Reshaping a minibinder for a bacterial DUF218 domain-containing protein

The target, a bacterial DUF218 domain-containing protein: MVLGNTVAPDGKPSPRLAARLDRAYDCYAAARCRVLFVSGGVDPAGHDEAAVMRDYLIARGVPADRVVADSLGNDSWATARHASAYMREHGYASATAITQYFHVPRTMLALRRHGVQQVGGASPRYAEARDLYSILRELPAIAWYALRPL

The starting design, a 94-residue minibinder: DDDDEDEKLEMYWKVELSGGISVQIEIYRNKDSGRRKLVLYVRRNGERLMKVEMTPDGMEIDVDDEDDFPVSKDDLEDFKNEMKEAQDMIRKAQ

In silico complex, binder last:
């Protein structure tokens, strides 16, 4: 599962989004991922983030029937609701979150709250201390996802 | 009462940062009520620098020494305010 991010004004993925899509491609090419679920909203310029992500992966060589685009993924909770529904419908039991590492906890939590029991995400073993504040800024969202009504 | 004995760990996440700093996040769920609790620890070389505990009913933030905490005082205050806003939103959503 790949979450949306900044799309450049020309409608191409930002370098950070492209790096995430390349990691998703690597997962697929290594046969560790069977389907790539890409999710995002529509940016202020009218770009459908999920469509941009899908087109990127197809251009890399992922078969079109192995990329699922969710254009209604306006936040991680909505993405998790849509991804979990897709997984139940098609019999998938596990998901891997491909996002910025300090967003992994809220994304995993959102998926677990929607019934996905086997959730993984990429976290570095070590990171720089300057990231501490970015991690702390995640905690309000983690709290909301943990404690909100479903 | 005995509700604390019925809590099950639902989520665990930890990262090690440079300078011996670590961040640990835990989510517990009470099996009888279904209510969840969030716990966060920030440590340096195994010693606690901060603990956050939040439930739908309330929140505690315990910073052992604000002058020695590894973010600026302004950033720490912003964090506390954002957590208070999240607690208020959670309480209202119950």

The site is largely a hydrophobic, helical surface, including Pro105, Leu109 and the stretch from Leu132 to Leu147, bordered by a loop from Ser123 to Glu128. The binder covers it with four strands and a helix. Throughout, residues numbered above 100 belong to the target, and all others to the binder.

Every structure and outcome here is a computed prediction, with no laboratory measurement behind it. Each trial is compared with the working design, the best so far.

1. Problem: Assume p.Glu16Arg is introduced in the first strand. Is binding predicted to drop? Solution: No, it's predicted to rise. Arginine keeps the backbone hydrogen bond to Ala127 but gives up glutamate's contact with Tyr126, so the contacts don't explain the gain. Shedding a negative charge near Glu128 may help. Arg16 enters the working design.

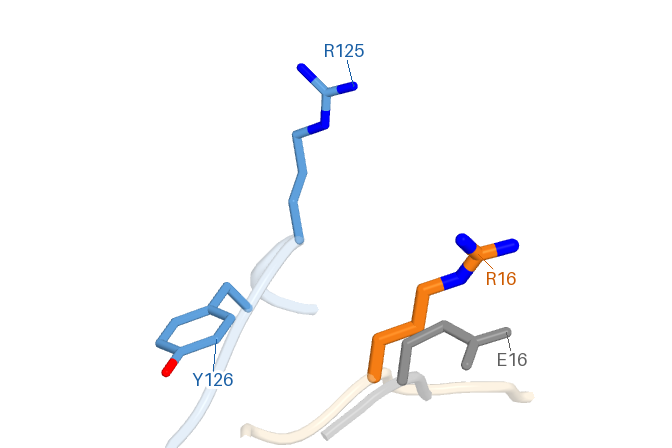
p.Glu16Arg beside target Arg125 and Tyr126, with the old side chain gray, the new one orange and target residues blue. These views use one predicted model apiece and draw its polar contacts as dashes; the text follows the consensus of the predictions, so the two can differ.

2. Problem: What is the verdict on p.Arg16Asn: help, hindrance or neither? Solution: Neither, the prediction says. Asparagine touches Tyr126 and preserves the backbone bond to Ala127. A positive charge therefore seems unnecessary here, though Arg16 stays.

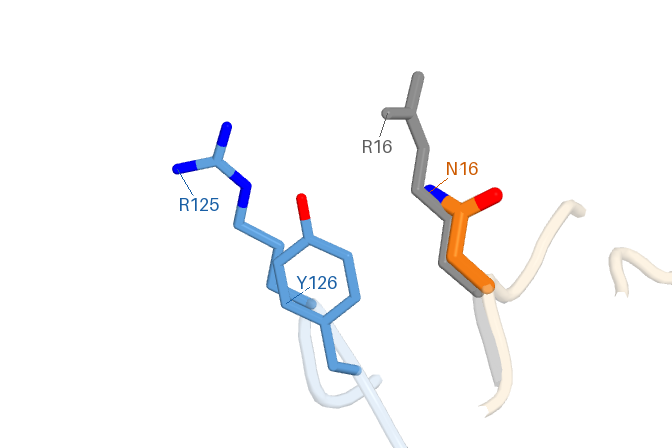
p.Arg16Asn beside target Arg125 and Tyr126.

3. Problem: What consequence does p.Ser18Gly, in the same strand, have for binding? Solution: Predicted binding weakens. The backbone bond to Ala127 survives, but serine's hydrogen bonds to Glu128 and the Ala129 backbone disappear. With no side chain and a more flexible backbone, glycine may hold this edge less steadily. Ser18 stays.

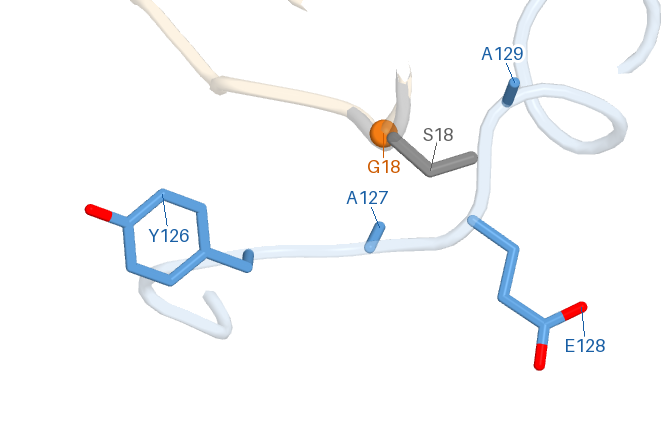
p.Ser18Gly along target Tyr126 to Ala129.

4. Problem: Suppose the second strand takes p.Val23Lys. Is binding predicted to drop? Solution: Yes, sharply. Valine rests against Ile135, whereas lysine reaches Leu139 and Ile142, probably burying a charge among hydrocarbons. Some contacts form elsewhere, but Met11 leaves Pro105, and Trp13 loses Tyr101 and its hydrogen bond to Ser123. Val23 stays.

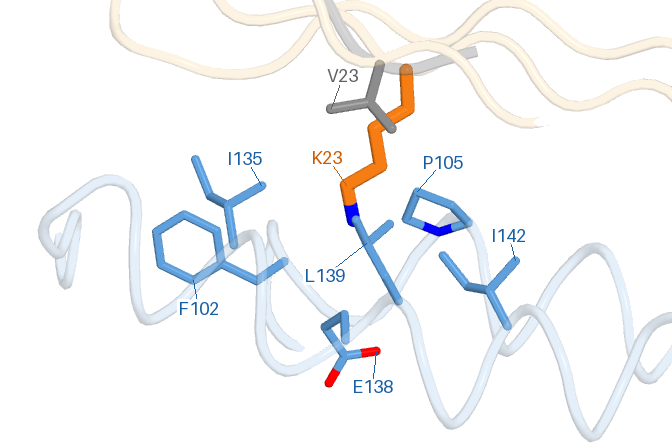
p.Val23Lys near target Ile135, Leu139 and Ile142, with the old binder overlaid on the new pose.

5. Problem: Does p.Ser18Leu help, hinder or do neither? Solution: It is a predicted hindrance. Leucine touches Ala129 but replaces none of serine's hydrogen bonds, and both positions 16 and 18 lose their backbone pairing with Ala127. Trp13 also loses Tyr101 and Ser123. A bulky, oily side chain appears to pry the strand from the target loop, and it is dropped.

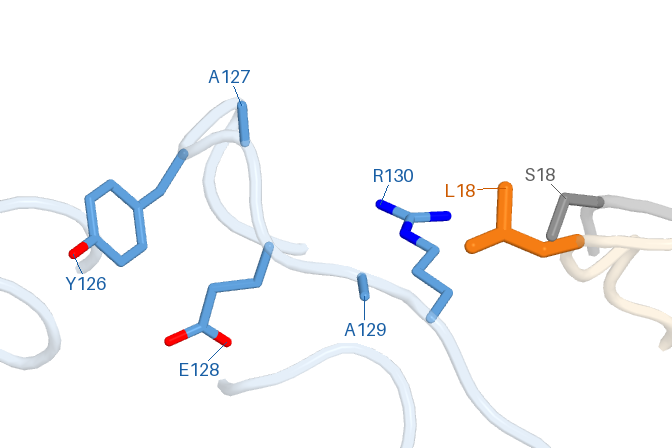
p.Ser18Leu along target Tyr126 to Arg130.

6. Problem: How does p.Ile25Val, in the second strand, affect binding? Solution: Binding is predicted to weaken. Either residue only grazes Leu139 and Ile142, but the neighbors rearrange: despite gains elsewhere, Leu38, Leu40 and Val42 lose Leu139, Leu136 and Leu132, respectively. Isoleucine's extra carbon may support the surrounding hydrophobic layer. Ile25 stays.

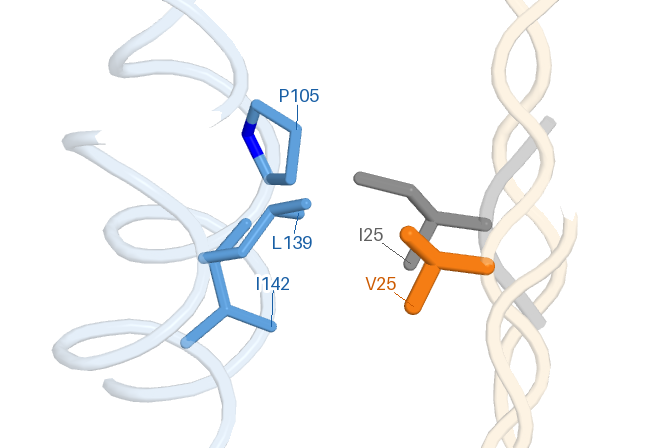
p.Ile25Val near target Pro105, Leu139 and Ile142.

7. Problem: Assume p.Glu82Asp is introduced in the helix. Is binding predicted to drop? Solution: No, it's predicted to stay level. The shorter aspartate loses glutamate's salt bridge to Arg137 and just brushes Pro140, suggesting that the bridge contributes little. Glu82 stays.

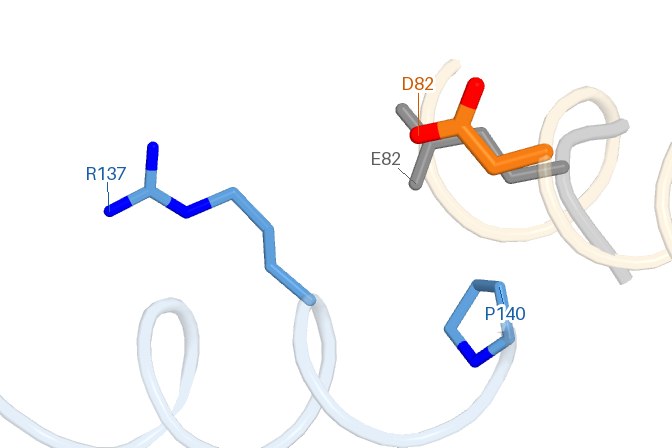
p.Glu82Asp near target Arg137 and Pro140.

8. Problem: What is the verdict on p.Met11Lys, in the first strand? Solution: A large hindrance is predicted. Methionine lies against Pro105 and Leu109, while lysine finds no stable partner, and Trp13 loses Tyr101. The two side chains are similar in length, so the charged tip is the likely misfit on this nonpolar patch. Met11 stays.

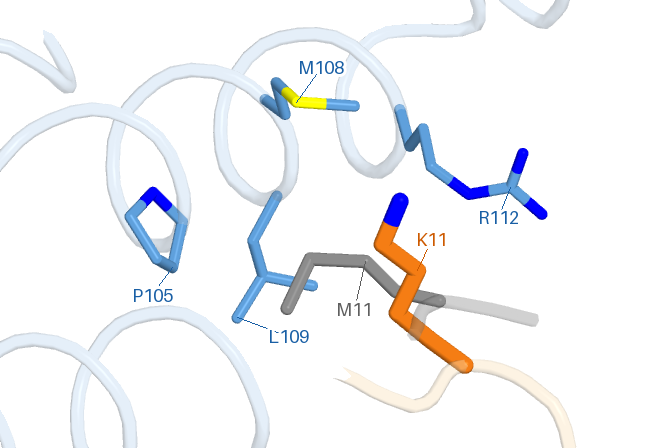
p.Met11Lys near target Pro105, Met108, Leu109 and Arg112.

9. Problem: What consequence does p.Glu82Arg have? Solution: Essentially none for predicted binding. The salt bridge gives way to a like charge beside Arg137, while Asp78 gains a hydrogen bond to Tyr133 and Met11 loses Leu109. Tolerance of a charge reversal suggests that water screens this spot. The working design is unchanged.

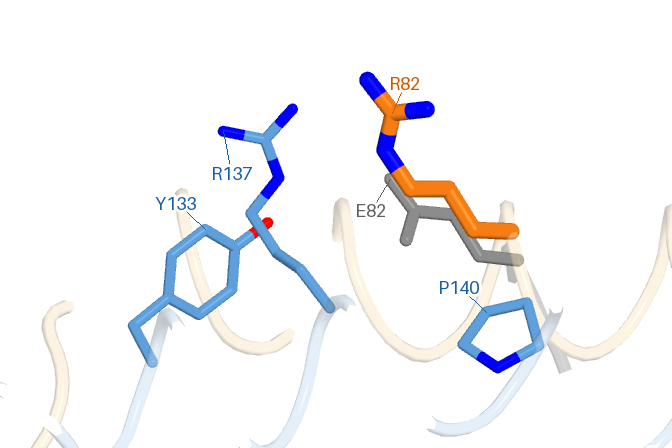
p.Glu82Arg near target Tyr133, Arg137 and Pro140.

10. Problem: Suppose the helix takes p.Ala86Asp. Is binding predicted to drop? Solution: Yes, it is. Both residues contact Pro140, and Leu38 even gains Ile142, so lost contacts aren't the explanation. Pressing a carboxylate against proline's nonpolar ring probably costs it water without supplying a polar partner. Ala86 stays.

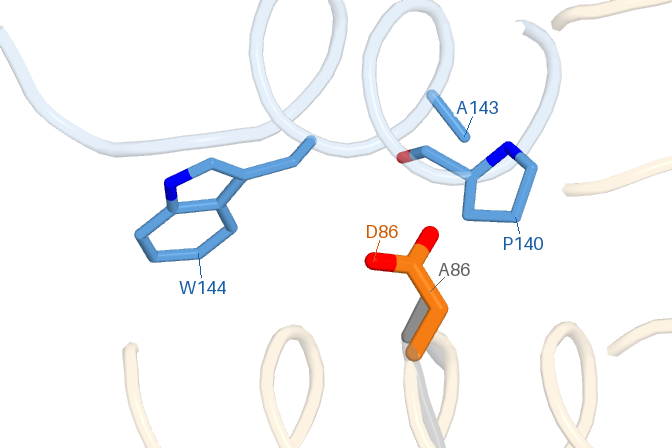
p.Ala86Asp near target Pro140, Ala143 and Trp144.

11. Problem: Is p.Phe69Trp, in a binder loop, a help or a hindrance? Solution: Neither, in the prediction. Phenylalanine touches Leu132 and Leu136, while the larger tryptophan keeps only Leu132. Other hydrophobic contacts shuffle, with Ile25 gaining Leu139 as Leu38 loses it. The extra bulk seems accommodated without benefit, and Phe69 stays.

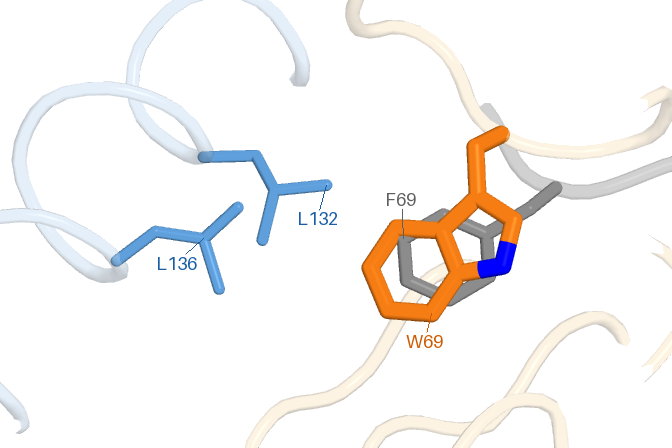
p.Phe69Trp beside target Leu132 and Leu136.

12. Problem: What does p.Ile90Val, late in the helix, do to binding? Solution: Predicted binding is about the same. Valine loses Ala143 but still meets Trp144 and Leu147, which apparently suffices. Ile90 stays.

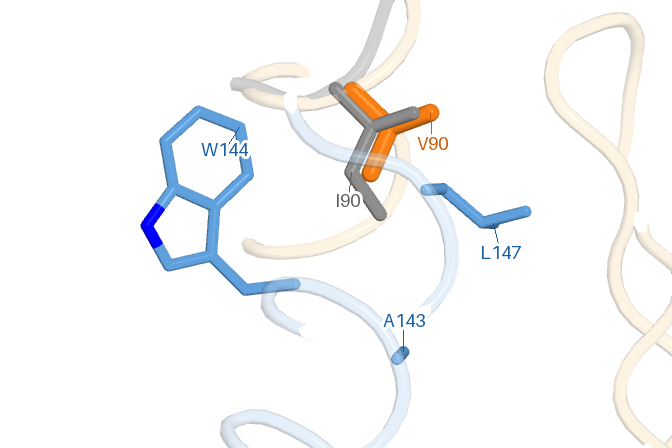
p.Ile90Val beside target Ala143, Trp144 and Leu147.

13. Problem: Assume p.Val15Gln is introduced in the first strand. Is binding predicted to drop? Solution: No, it's predicted to rise. Valine only skims Tyr101, Pro124 and Ile135. The longer glutamine settles against Tyr101 and hydrogen-bonds to the Pro124 backbone. Its reach and polar amide seem to suit this border between helix and loop, outweighing Trp13's lost bond to Ser123. Gln15 joins Arg16 in the working design.

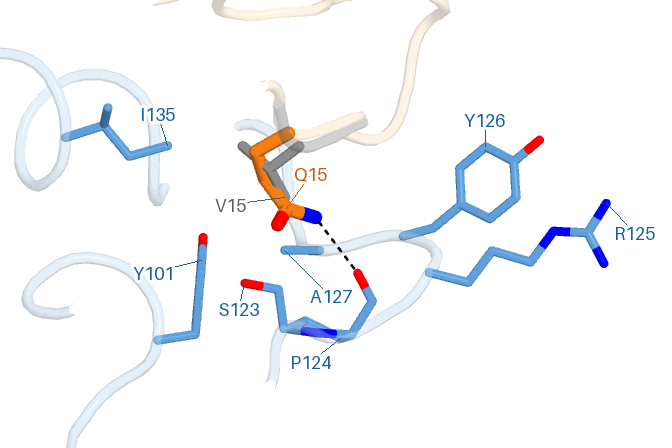
p.Val15Gln among target Tyr101, Ser123 to Ala127, and Ile135.

14. Problem: With Gln15 in place, what is the verdict on p.Arg16Asn? Solution: Neither help nor hindrance is predicted. Both residues now touch Tyr126 and pair with the Ala127 backbone, though Ile27 loses Ala146 in the variant. Backbone pairing needs no particular side chain, which may explain the tie. Arg16 stays.

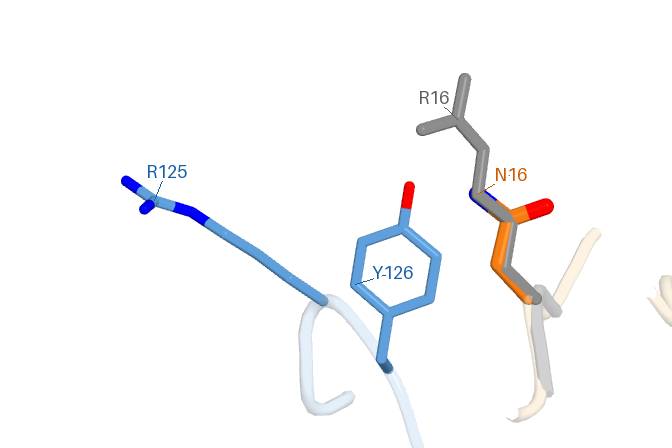
p.Arg16Asn in the Gln15 design, beside target Arg125 and Tyr126.

15. Problem: What consequence does p.Met89Arg, in the helix, have? Solution: Predicted binding hardly changes. Arginine contacts Trp144 as methionine does, and Gln94 gains a hydrogen bond to the Leu147 backbone. Arginine can plausibly lie along the aromatic ring while keeping its charge in water. Met89 stays.

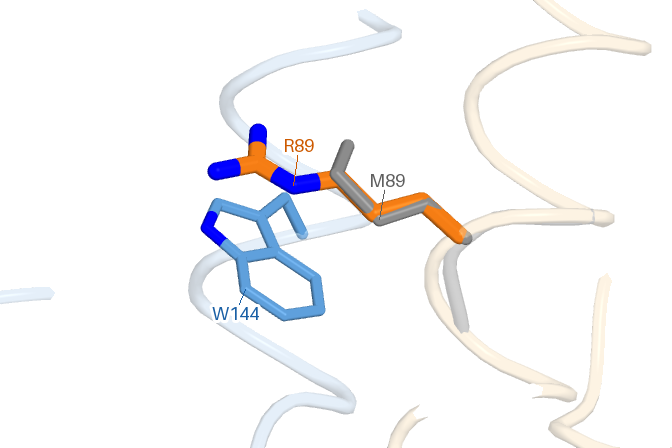
p.Met89Arg beside target Trp144.

16. Problem: Suppose the first strand takes p.Ser18Asp. Is binding predicted to drop? Solution: No, it's predicted to hold steady. Aspartate keeps the Ala127 pairing but loses the bond to Ala129, while Leu17 loses Glu128 and Gln94 bonds to the Leu147 backbone. Alongside glycine and leucine, this suggests that a small polar side chain matters more than serine's particular bonds. Ser18 stays.

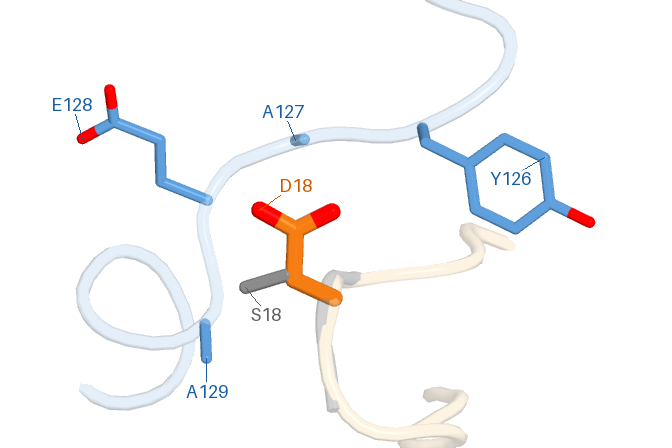
p.Ser18Asp along target Tyr126 to Ala129.

17. Problem: Does p.Ile90Val help or hinder now that Gln15 is present? Solution: Neither, by prediction. Valine again gives up Ala143 and retains Trp144 and Leu147, while Gln94 gains its bond to the Leu147 backbone. Either branched hydrophobic residue seems adequate, and Ile90 stays.

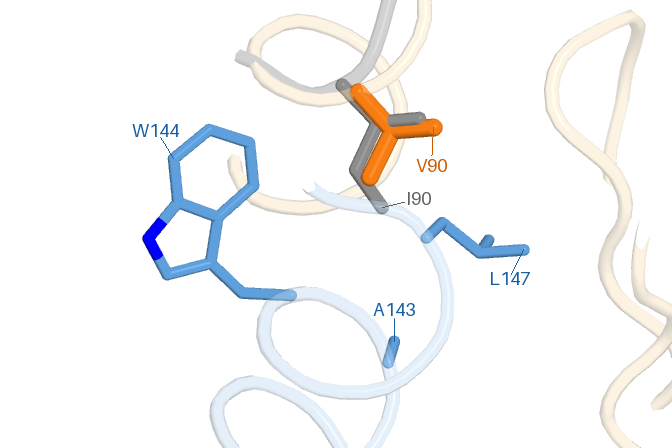
p.Ile90Val in the Gln15 design, beside target Ala143, Trp144 and Leu147.

18. Problem: How does p.Glu82Leu affect binding? Solution: Predicted binding stays about level. In this working design, glutamate merely brushes Tyr133, Arg137 and Pro140, and leucine is similarly marginal near the latter two. Acidic, basic and nonpolar residues all fare alike, suggesting a peripheral position. Glu82 stays.

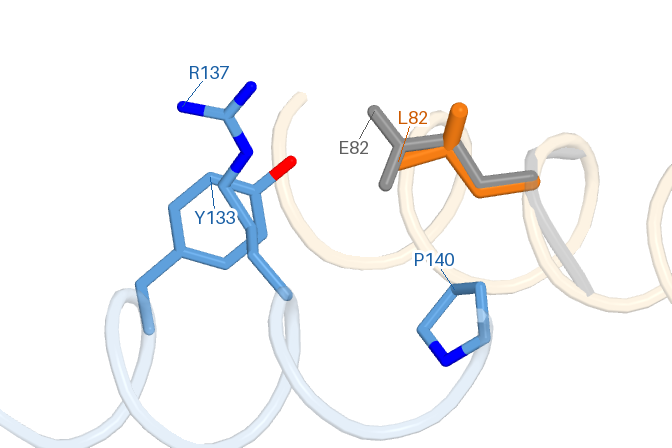
p.Glu82Leu near target Tyr133, Arg137 and Pro140.

The best design overall carries p.Val15Gln + p.Glu16Arg. It has a confidently modelled interface and is predicted to bind far better than the starting design.

Its sequence: DDDDEDEKLEMYWKQRLSGGISVQIEIYRNKDSGRRKLVLYVRRNGERLMKVEMTPDGMEIDVDDEDDFPVSKDDLEDFKNEMKEAQDMIRKAQ

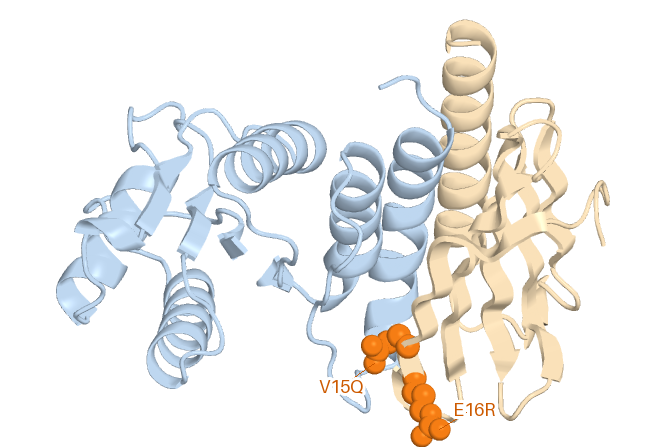
The whole final complex, with the target pale blue, the binder pale orange and the side chains that differ from the start as orange spheres.

So what does this target want? The predictions favor a broad hydrophobic face over its helices: Met11 against Pro105 and Leu109, Val23 against Ile135, Ile25 kept at full size, and a small, nonpolar Ala86 against Pro140. Trp13, Leu17, Leu38, Leu40, Phe79 and Met83 also line that face, though no trial substitutes them.

Along the target loop, the predictions favor intact backbone pairing with Ala127, glutamine at 15 to reach Tyr101 and Pro124, arginine or asparagine over glutamate at 16, and a small polar residue at 18. There is latitude elsewhere: either aromatic tried at 69, varied chemistry at 82, methionine or arginine at 89, and isoleucine or valine at 90. They disfavor lysine at 11 or 23, aspartate at 86, valine at 25, and glycine or leucine at 18. The largest predicted losses come from putting a charge into the hydrophobic face.